Client: The target is the triacylglycerol esterase/lipase EstA from Sphingobacterium: MLKYPLILIHGTGAKDNTLFWGRIPKLLKELGINVFYGYTDAWGSIEDNAKLLQLRIEDIIHNTGAEKINLIAHSKGGIDARFLISTLQYGQKIASLTTISTPHHGTLIADYFLNNRTFQSSLAKRILPVLVKIFGDNNPNIYNVINELSINYMESFNQNNLNDPLVYYNSYASAMASKKDDFLYSWAYQYLIKNAGENDGLVPVKSAVWGDKFQLFTDSSRGISHGEITDIKRRKIGAFDIPEIYRKITHDLSKNGF

The starting nanobody, numbered sequentially along its chain, is: QVQLQESGGGLVQAGGSLRLSCAASGYSVSNLIVGWYRQAPGKEREFVAAIYTDGSTSYADSVKGRFTISRDNAKNTVYLQMNSLKPEDTAVYYCAARDVTRPASSYWGQGTQVTVSS

The predicted pose of the binder on its target:
């Protein structure tokens, strides 16, 4: 249904597989969409991941003959894609960028950990880099990635990575209705509700707004956490069947000529 | 159908100025995001400047402070004022636009040559 191939781009701490993306890739393929993974690193810097994505897209274009690519990116993956389009000047090969729960304006969760004595301790600095090596990244750096998601870093990033006028940017977010929606995000949700407002347990809704269009997926009885929007749980989340959100997103892209 | 026509290119000595024009027809420039791109021989086309429908602007780092993009809705035209030109600015300059009401629709002009002699 889409005119161009689609790349799914994961964010921080994730991998290119069905453990992370759940039922989404299968649904999109059944819709006749030519779907690929971005092959970026879980703990790679914005610049390193953007370079990996460029190589991946060049390979896909070579093998498919496509003129351009559609991108759907989760979380930090959206920032990696923006660097590719703007700083690496790759916008001529990109038809659209759809971001989902991307902290375009940073998140106070990153600022919290940058100033946290435990996270900045000598012990944590020795252990955390070892633990993230299980992801098999090319050049992992957990502390750099956290800094890249801070408020101040993203303010500077946005000044230096403006939208390409010929790329269609649109954004989505989810939000939790309460801390009970997802135990893994309960603390971060409570921290953000007090300090930044409505949020998905890692990213404030206000930080996720970018581009020409924005839509929020949430429900007052049961929202959707930062991780749940990727179908990692492979079941209905409150009123939402998560793969159907991606059906809607790609349907809207198709109707707009992507 | 939107048509874009560039003009104002030419030969200029380093330190000089040129003003490029991008005249739109078939559509109101107020509904277009308009950008300037340039391509030097043997290089990839690169972004130079853009003006958005709300009037905000953006510039590549290499031209900030020297180039100014502006829009005249009455003339349906976008301008690129290029000051303090350097030999490195030598390229074919293209005007391009995207229709905010039909977001997959984009349009390119034919290009205009700018040559900056040292």
């Amino acid at each position: 249904m889409l005119k161009y191939p689609l790349i799914l781009i994961h964010g921080t701490g994730a991998k290119d597989n069905t453990l992370f993306w759940g039922r989404i890739p299968k649904l999109l393929k059944e819709l006749g969409i030519n779907v690929f993974y971005g092959y970026t690193d879980a703990w790679g810097s914005i610049e390193d991941n953007a370079k990996l994505l460029q190589l991946r897209i060049e390979d896909i274009i070579h093998n498919t003959g496509a003129e351009k690519i559609n991108l759907i990116a989760h979380s930090k993956g959206g920032i990696d894609a923006r660097f590719l389009i703007s700083t690496l000047q790759y916008g001529q090969k990109i038809a659209s960028l759809t971001t989902i729960s991307t902290p375009h304006h940073g998140t106070l969760i990153a600022d919290y950990f940058l100033n946290n004595r435990t996270f900045q301790s000598s012990l944590a600095k020795r252990i955390l880099p070892v633990l993230v090596k299980i992801f098999g990244d090319n050049n992992p750096n957990i502390y750099n990635v956290i800094n890249e998601l801070s408020i101040n870093y993203m303010e500077s990033f946005n000044q230096n990575n403006l939208n390409d006028p010929l790329v269609y940017y649109n954004s989505y977010a989810s939000a939790m209705a309460s801390k009970k929606d997802d135990f893994l995000y309960s603390w971060a949700y409570q921290y953000l509700i007090k300090n930044a407002g409505e949020n998905d347990g890692l990213v404030p809704v206000k930080s996720a707004v970018w581009g020409d269009k924005f839509q929020l997926f949430t429900d007052s009885s049961r929202g959707i956490s930062h991780g749940e929007i990727t179908d990692i749980k492979r079941r209905k989340i409150g009123a939402f069947d998560i793969p159907e959100i991606y059906r809607k997103i790609t349907h809207d892209l198709s109707k707009n000529g992507f | 159908q939107v048509q874009l026509q560039e003009s104002g290119g030419g030969l200029v000595q380093a330190g000089g100025s040129l003003r490029l024009s991008c005249a739109a027809s078939g559509y109101s420039v107020s509904n277009l995001i308009v950008g300037w791109y340039r391509q030097a021989p043997g290089k990839e086309r690169e972004f130079v400047a853009a003006i958005y429908t709300d009037g905000s602007t953006s510039y590549a780092d290499s031209v900030k402070g020297r180039f100014t993009i502006s829009r005249d809705n009455a003339k349906n035209t976008v301008y690129l004022q290029m000051n303090s030109l350097k030999p490195e600015d030598t390229a074919v300059y293209y005007c391009a636009a995207r229709d905010v009401t039909r977001p997959a629709s984009s349009y390119w002009g034919q290009g205009t040559q700018v040559t900056v002699s040292s």

Consultant: All structures and binding effects here are computed, and none is measured.

Client: What does serine 106 to threonine do in the binder's CDR3? The serine only grazes target Leu166.

Consultant: The predicted effect is strongly positive, making this variant the incumbent. Thr106 packs against Leu166, probably helped by its extra methyl group, although binder Ser58 loses its packing on target Leu162.

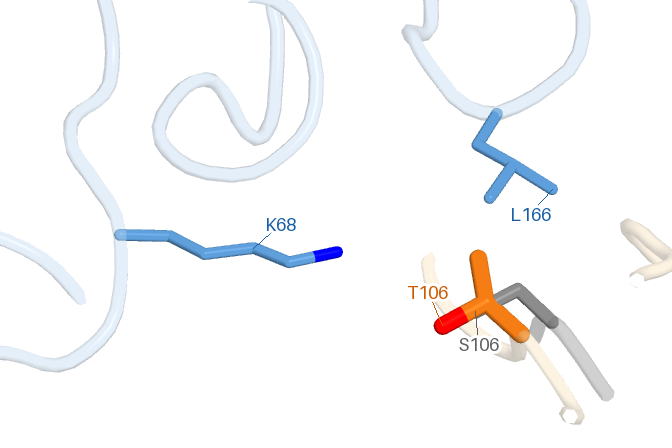
Serine 106 to threonine beside target Lys68 and Leu166, with the old side chain gray, the new orange and the target blue. Dashes in these pictures mark polar contacts in a single prediction; some don't hold up in repeat predictions, and the text doesn't count them.

Client: And serine 58 to aspartate in CDR2, where the serine now just brushes target Leu162?

Consultant: That has a large negative predicted effect. No reliable binding pose emerges, and so faint a contact does not explain why.

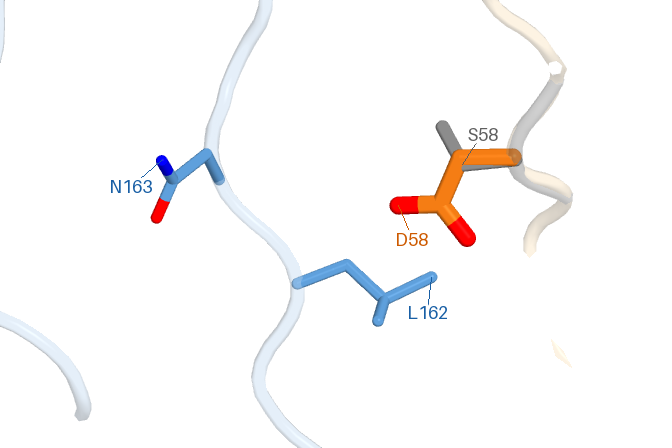
Serine 58 to aspartate near target Leu162 and Asn163, overlaid on the incumbent's pose.

Client: Take isoleucine 33 to valine, tyrosine 52 to serine and arginine 98 to isoleucine. Ile33, in CDR1, rests on target Pro165, while Tyr52, in CDR2, skims Asn163 and Pro165. Arg98, in CDR3, hydrogen-bonds to the target's Pro165 backbone, packs against Leu166 and forms a salt bridge with Asp212.

Consultant: The prediction is strongly negative, with no dependable pose. Isoleucine cannot make arginine's polar interactions, a plausible cost, but the substitutions cannot be judged separately.

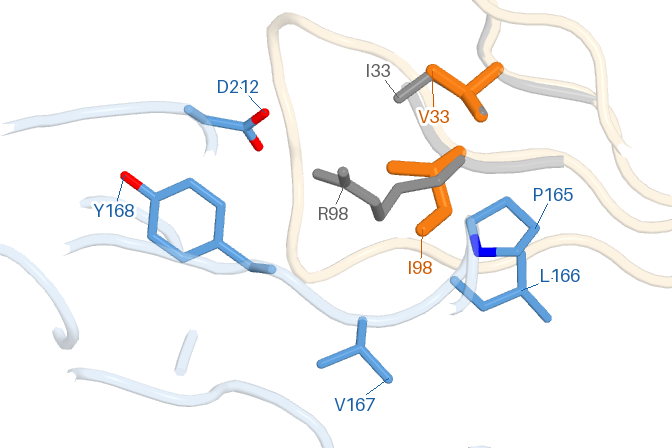
Arginine 98 to isoleucine and isoleucine 33 to valine near target Pro165 and Asp212, overlaid on the incumbent's pose.

Client: What about arginine 98 to isoleucine with glycine 35 to phenylalanine and alanine 96 to tryptophan? Gly35, in CDR1, grazes target Pro165, and Ala96, in CDR3, sits against Leu166.

Consultant: The predicted effect is very negative, and the placement is uncertain. Besides the missing salt bridge, big rings may crowd this target loop.

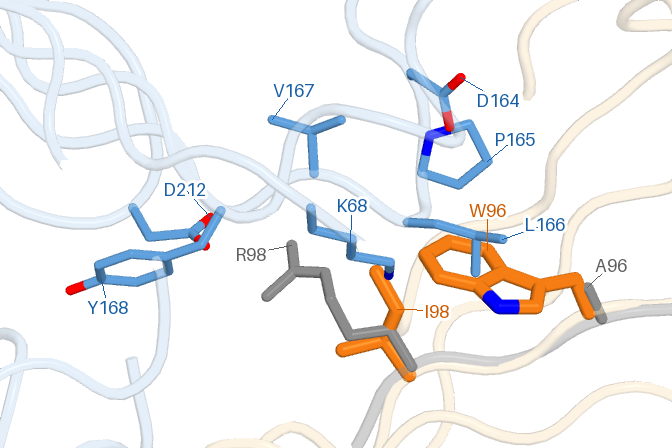
Arginine 98 to isoleucine and alanine 96 to tryptophan near target Leu166 and Asp212, overlaid on the incumbent's pose.

Client: And isoleucine 33 to valine alone, at that contact with target Pro165?

Consultant: It is strongly negative in the prediction. The shorter valine still packs on Pro165, so the contacts offer no clear explanation.

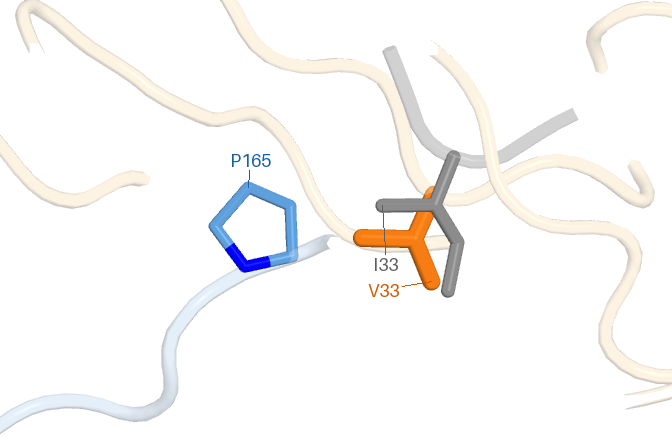
Isoleucine 33 to valine beside target Pro165.

Client: Alanine 97 in CDR3 hardly reaches target Leu166. What if it becomes tyrosine?

Consultant: A large negative effect is predicted, without a trustworthy pose. The ring might disturb the base of CDR3.

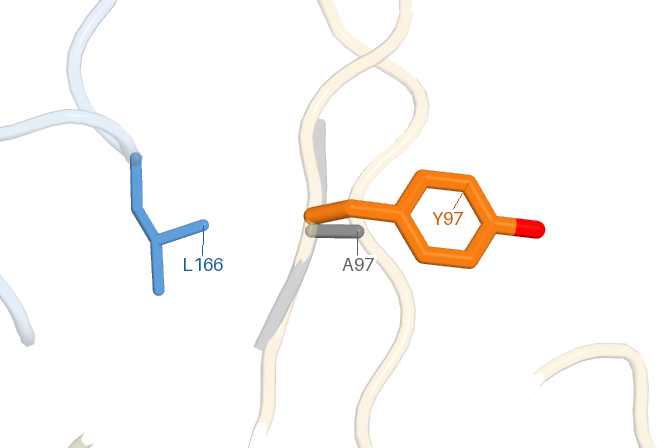
Alanine 97 to tyrosine near target Leu166.

Client: How about proline 103 to glutamate? This CDR3 proline lies against target Tyr168, Asn256 and Phe258.

Consultant: The computed effect is sharply negative, and the pose is unresolved. Proline probably both shapes the loop and suits those aromatic neighbors, which a flexible, charged residue would do poorly.

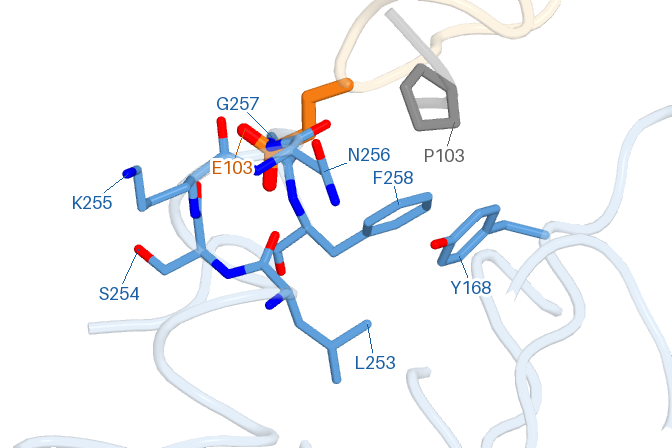
Proline 103 to glutamate near target Tyr168, Asn256 and Phe258, overlaid on the incumbent's pose.

Client: And alanine 96 to serine, where the alanine packs against target Leu166?

Consultant: The predicted effect is heavily negative, with no convincing pose. A hydroxyl may be costly to bury against leucine.

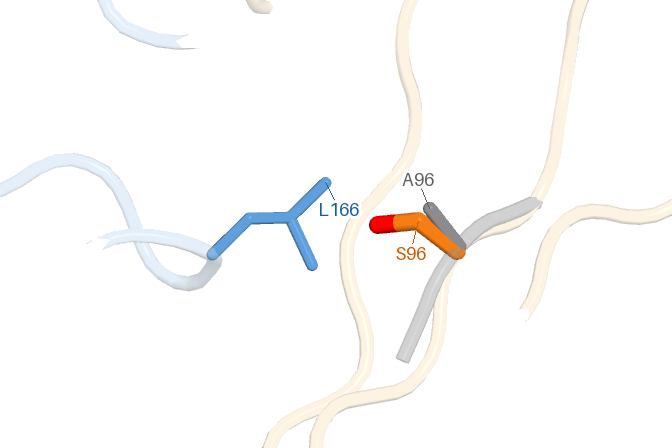
Alanine 96 to serine near target Leu166, overlaid on the incumbent's pose.

Client: In CDR2, alanine 50 rests on target Pro165. What does glycine do there?

Consultant: The predicted effect is about neutral, so the incumbent stays. Gly50 scarcely touches Pro165, but new contacts may compensate: binder Ser58 packs on target Leu162, binder Arg98 on target Tyr168, and binder Lys64 hydrogen-bonds to the target's Gln159 backbone.

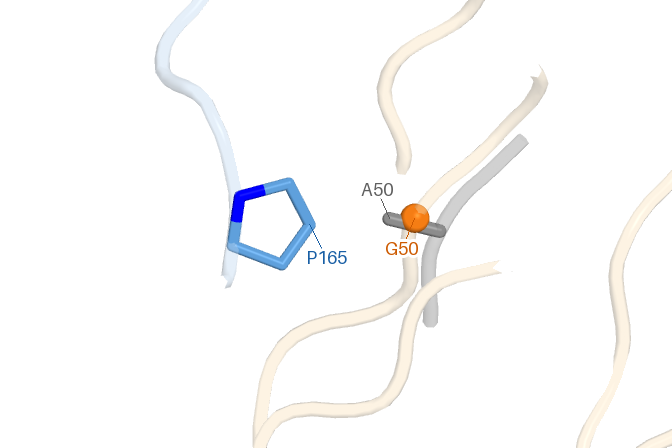
Alanine 50 to glycine beside target Pro165.

Client: Consider alanine 50 to methionine, alanine 97 to leucine and alanine 104 to phenylalanine. The first two adjoin target Pro165 and Leu166, respectively. Ala104, in CDR3, packs on target Gly257 and Phe258 and shares a backbone-to-backbone hydrogen bond with Asn256.

Consultant: Together their predicted effect is strongly negative, leaving no reliable pose. Every side chain grows, so crowding is plausible, though its location is unclear.

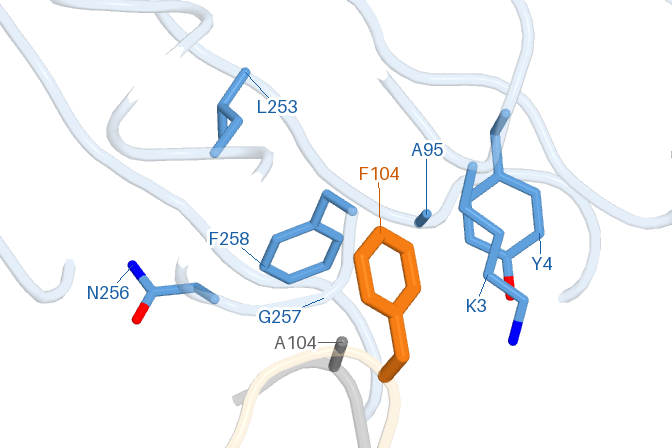
Alanine 104 to phenylalanine near target Asn256, Gly257 and Phe258, overlaid on the incumbent's pose.

Client: What of tyrosine 52 to alanine, arginine 98 to histidine and threonine 106 to serine? The tyrosine skims target Asn163 and Pro165, the arginine pairs with Asp212, and the threonine meets Leu166.

Consultant: The prediction is very negative, and the binder's position is uncertain. Histidine is shorter than arginine and mostly uncharged, while serine gives up the methyl, so several losses may combine.

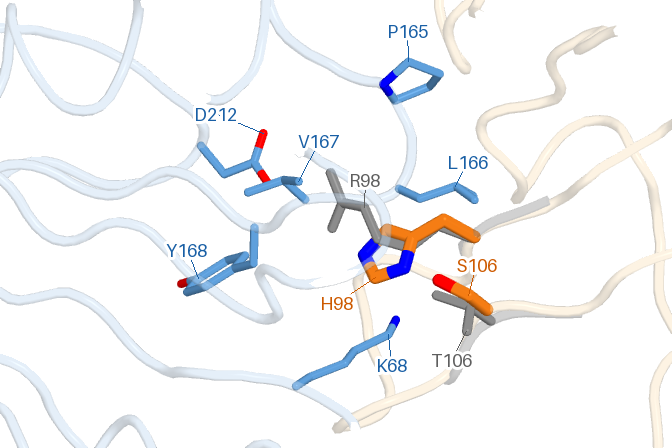
Arginine 98 to histidine and threonine 106 to serine near target Leu166 and Asp212, overlaid on the incumbent's pose.

Client: And tyrosine 52 to glutamate, serine 58 to tryptophan and proline 103 to phenylalanine? The first two lightly touch the target's Leu162–Pro165 stretch, and the proline packs by Tyr168 and Phe258.

Consultant: Their computed effect is large and negative, with no settled pose. Phenylalanine is nonpolar but lacks proline's backbone constraint, one possible cause among these changes.

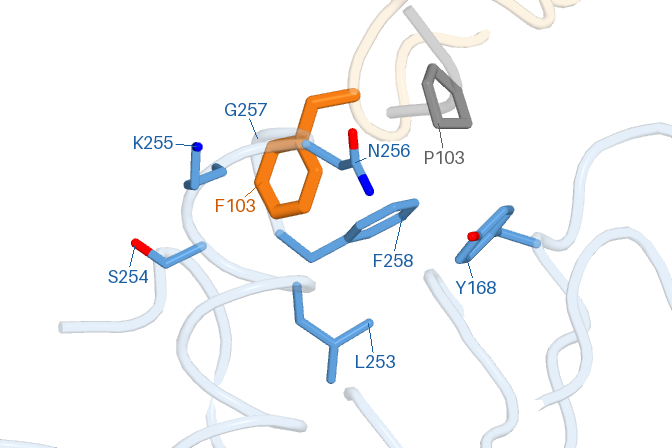
Proline 103 to phenylalanine near target Tyr168 and Phe258, overlaid on the incumbent's pose.

Client: Suppose serine 58 to glutamine and tyrosine 59 to leucine accompany arginine 98 to isoleucine. Both CDR2 residues graze target Leu162, and the arginine bridges to Asp212.

Consultant: The predicted effect is severely negative, and no pose is dependable. Every variant replacing Arg98 fares badly, suggesting it matters, although it never changes alone.

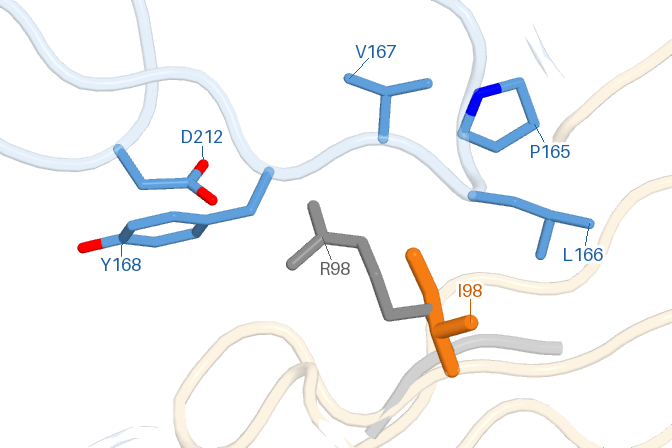
Arginine 98 to isoleucine near target Pro165 and Asp212, overlaid on the incumbent's pose.

Client: How does isoleucine 33 to valine fare with tyrosine 59 to valine and serine 105 to asparagine? Ile33 packs on target Pro165, Tyr59 brushes Leu162, and Ser105, in CDR3, has no lasting contact.

Consultant: Here the predicted effect is positive, and all three substitutions enter the incumbent. The contacts are essentially unchanged and do not explain it. Since Val33 alone is unfavorable, its effect apparently depends on the accompanying changes.

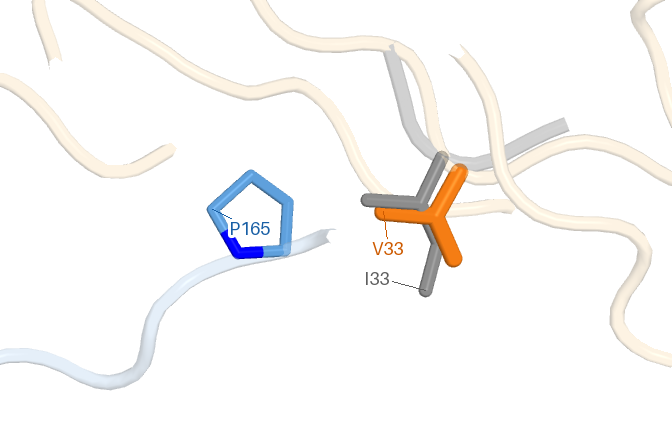
Isoleucine 33 to valine beside target Pro165.

Client: What about proline 103 to glycine, alanine 104 to glycine and threonine 106 to lysine? The first two pack around target Phe258, and the threonine against Leu166.

Consultant: A strongly negative effect is predicted, with no credible pose. The glycines may loosen CDR3 and remove packing, while lysine brings charge beside leucine.

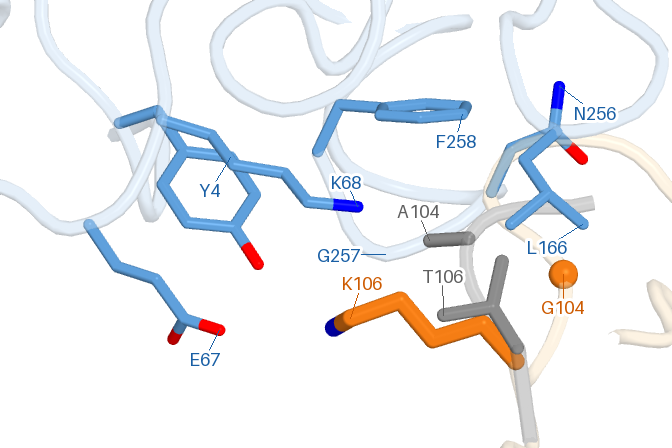
Threonine 106 to lysine and alanine 104 to glycine near target Leu166 and Phe258, overlaid on the incumbent's pose.

Client: And serine 58 to aspartate with threonine 101 to lysine and arginine 102 to glutamine? Ser58 grazes target Leu162. In CDR3, Thr101 has no steady contact, and Arg102 hydrogen-bonds to the target's Lys255 backbone.

Consultant: The predicted effect is positive, and this variant becomes the incumbent. Asp58 packs against Leu162, Lys101 makes no stable contact, and Gln102 loses the hydrogen bond, only brushing Lys255 and Asn256. Asp58 alone is strongly unfavorable in the earlier background, so context seems to matter, and no single substitution earns the credit.

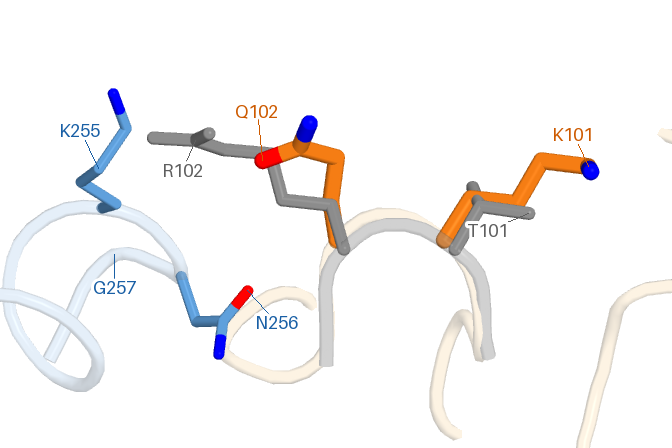
Arginine 102 to glutamine and threonine 101 to lysine near target Lys255 and Asn256.

Client: Take glycine 35 to glutamine, alanine 50 to leucine and tyrosine 52 to proline. Ala50 packs on target Pro165, which the other two touch lightly.

Consultant: The prediction turns strongly negative, without a reliable pose. Larger side chains may crowd Pro165, and proline may distort CDR2.

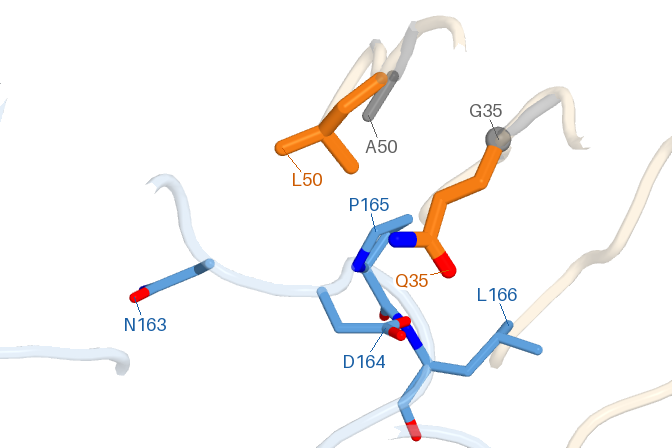
Alanine 50 to leucine and glycine 35 to glutamine near target Pro165, overlaid on the incumbent's pose.

Client: Which design is best overall?

Consultant: The incumbent, carrying Val33, Asp58, Val59, Lys101, Gln102, Asn105 and Thr106, has a confidently modelled interface and a large positive predicted effect relative to the start: QVQLQESGGGLVQAGGSLRLSCAASGYSVSNLVVGWYRQAPGKEREFVAAIYTDGSTDVADSVKGRFTISRDNAKNTVYLQMNSLKPEDTAVYYCAARDVKQPANTYWGQGTQVTVSS

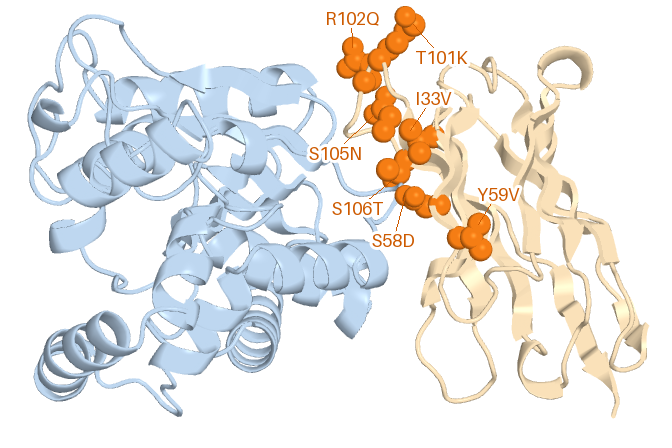
The final complex, with the target pale blue, the binder pale orange and side chains differing from the start as orange spheres.

Client: What does this target want from a binder?

Consultant: The predictions favor close, largely nonpolar packing around the target's Pro165–Leu166 loop. Binder Val33, Phe47 and Ala50 meet Pro165, while Ala96, Thr106 and Trp108 meet Leu166. Framework Tyr37 touches both and hydrogen-bonds to target Asp164, and Phe47 makes a backbone hydrogen bond with target Gln89.

They also favor a long, positive side chain at binder position 98 to reach target Asp212, and a compact Pro103–Ala104 pair against target Phe258 and its neighbors. Threonine is preferred over serine at 106, and small residues at 50 and 97.

They argue against a hydroxyl at 96, glutamate at 103 and, less certainly, added bulk at 35, 50, 96 or 104. Val33 and Asp58 are favored only in combination with other changes, so neither should be assumed to help alone.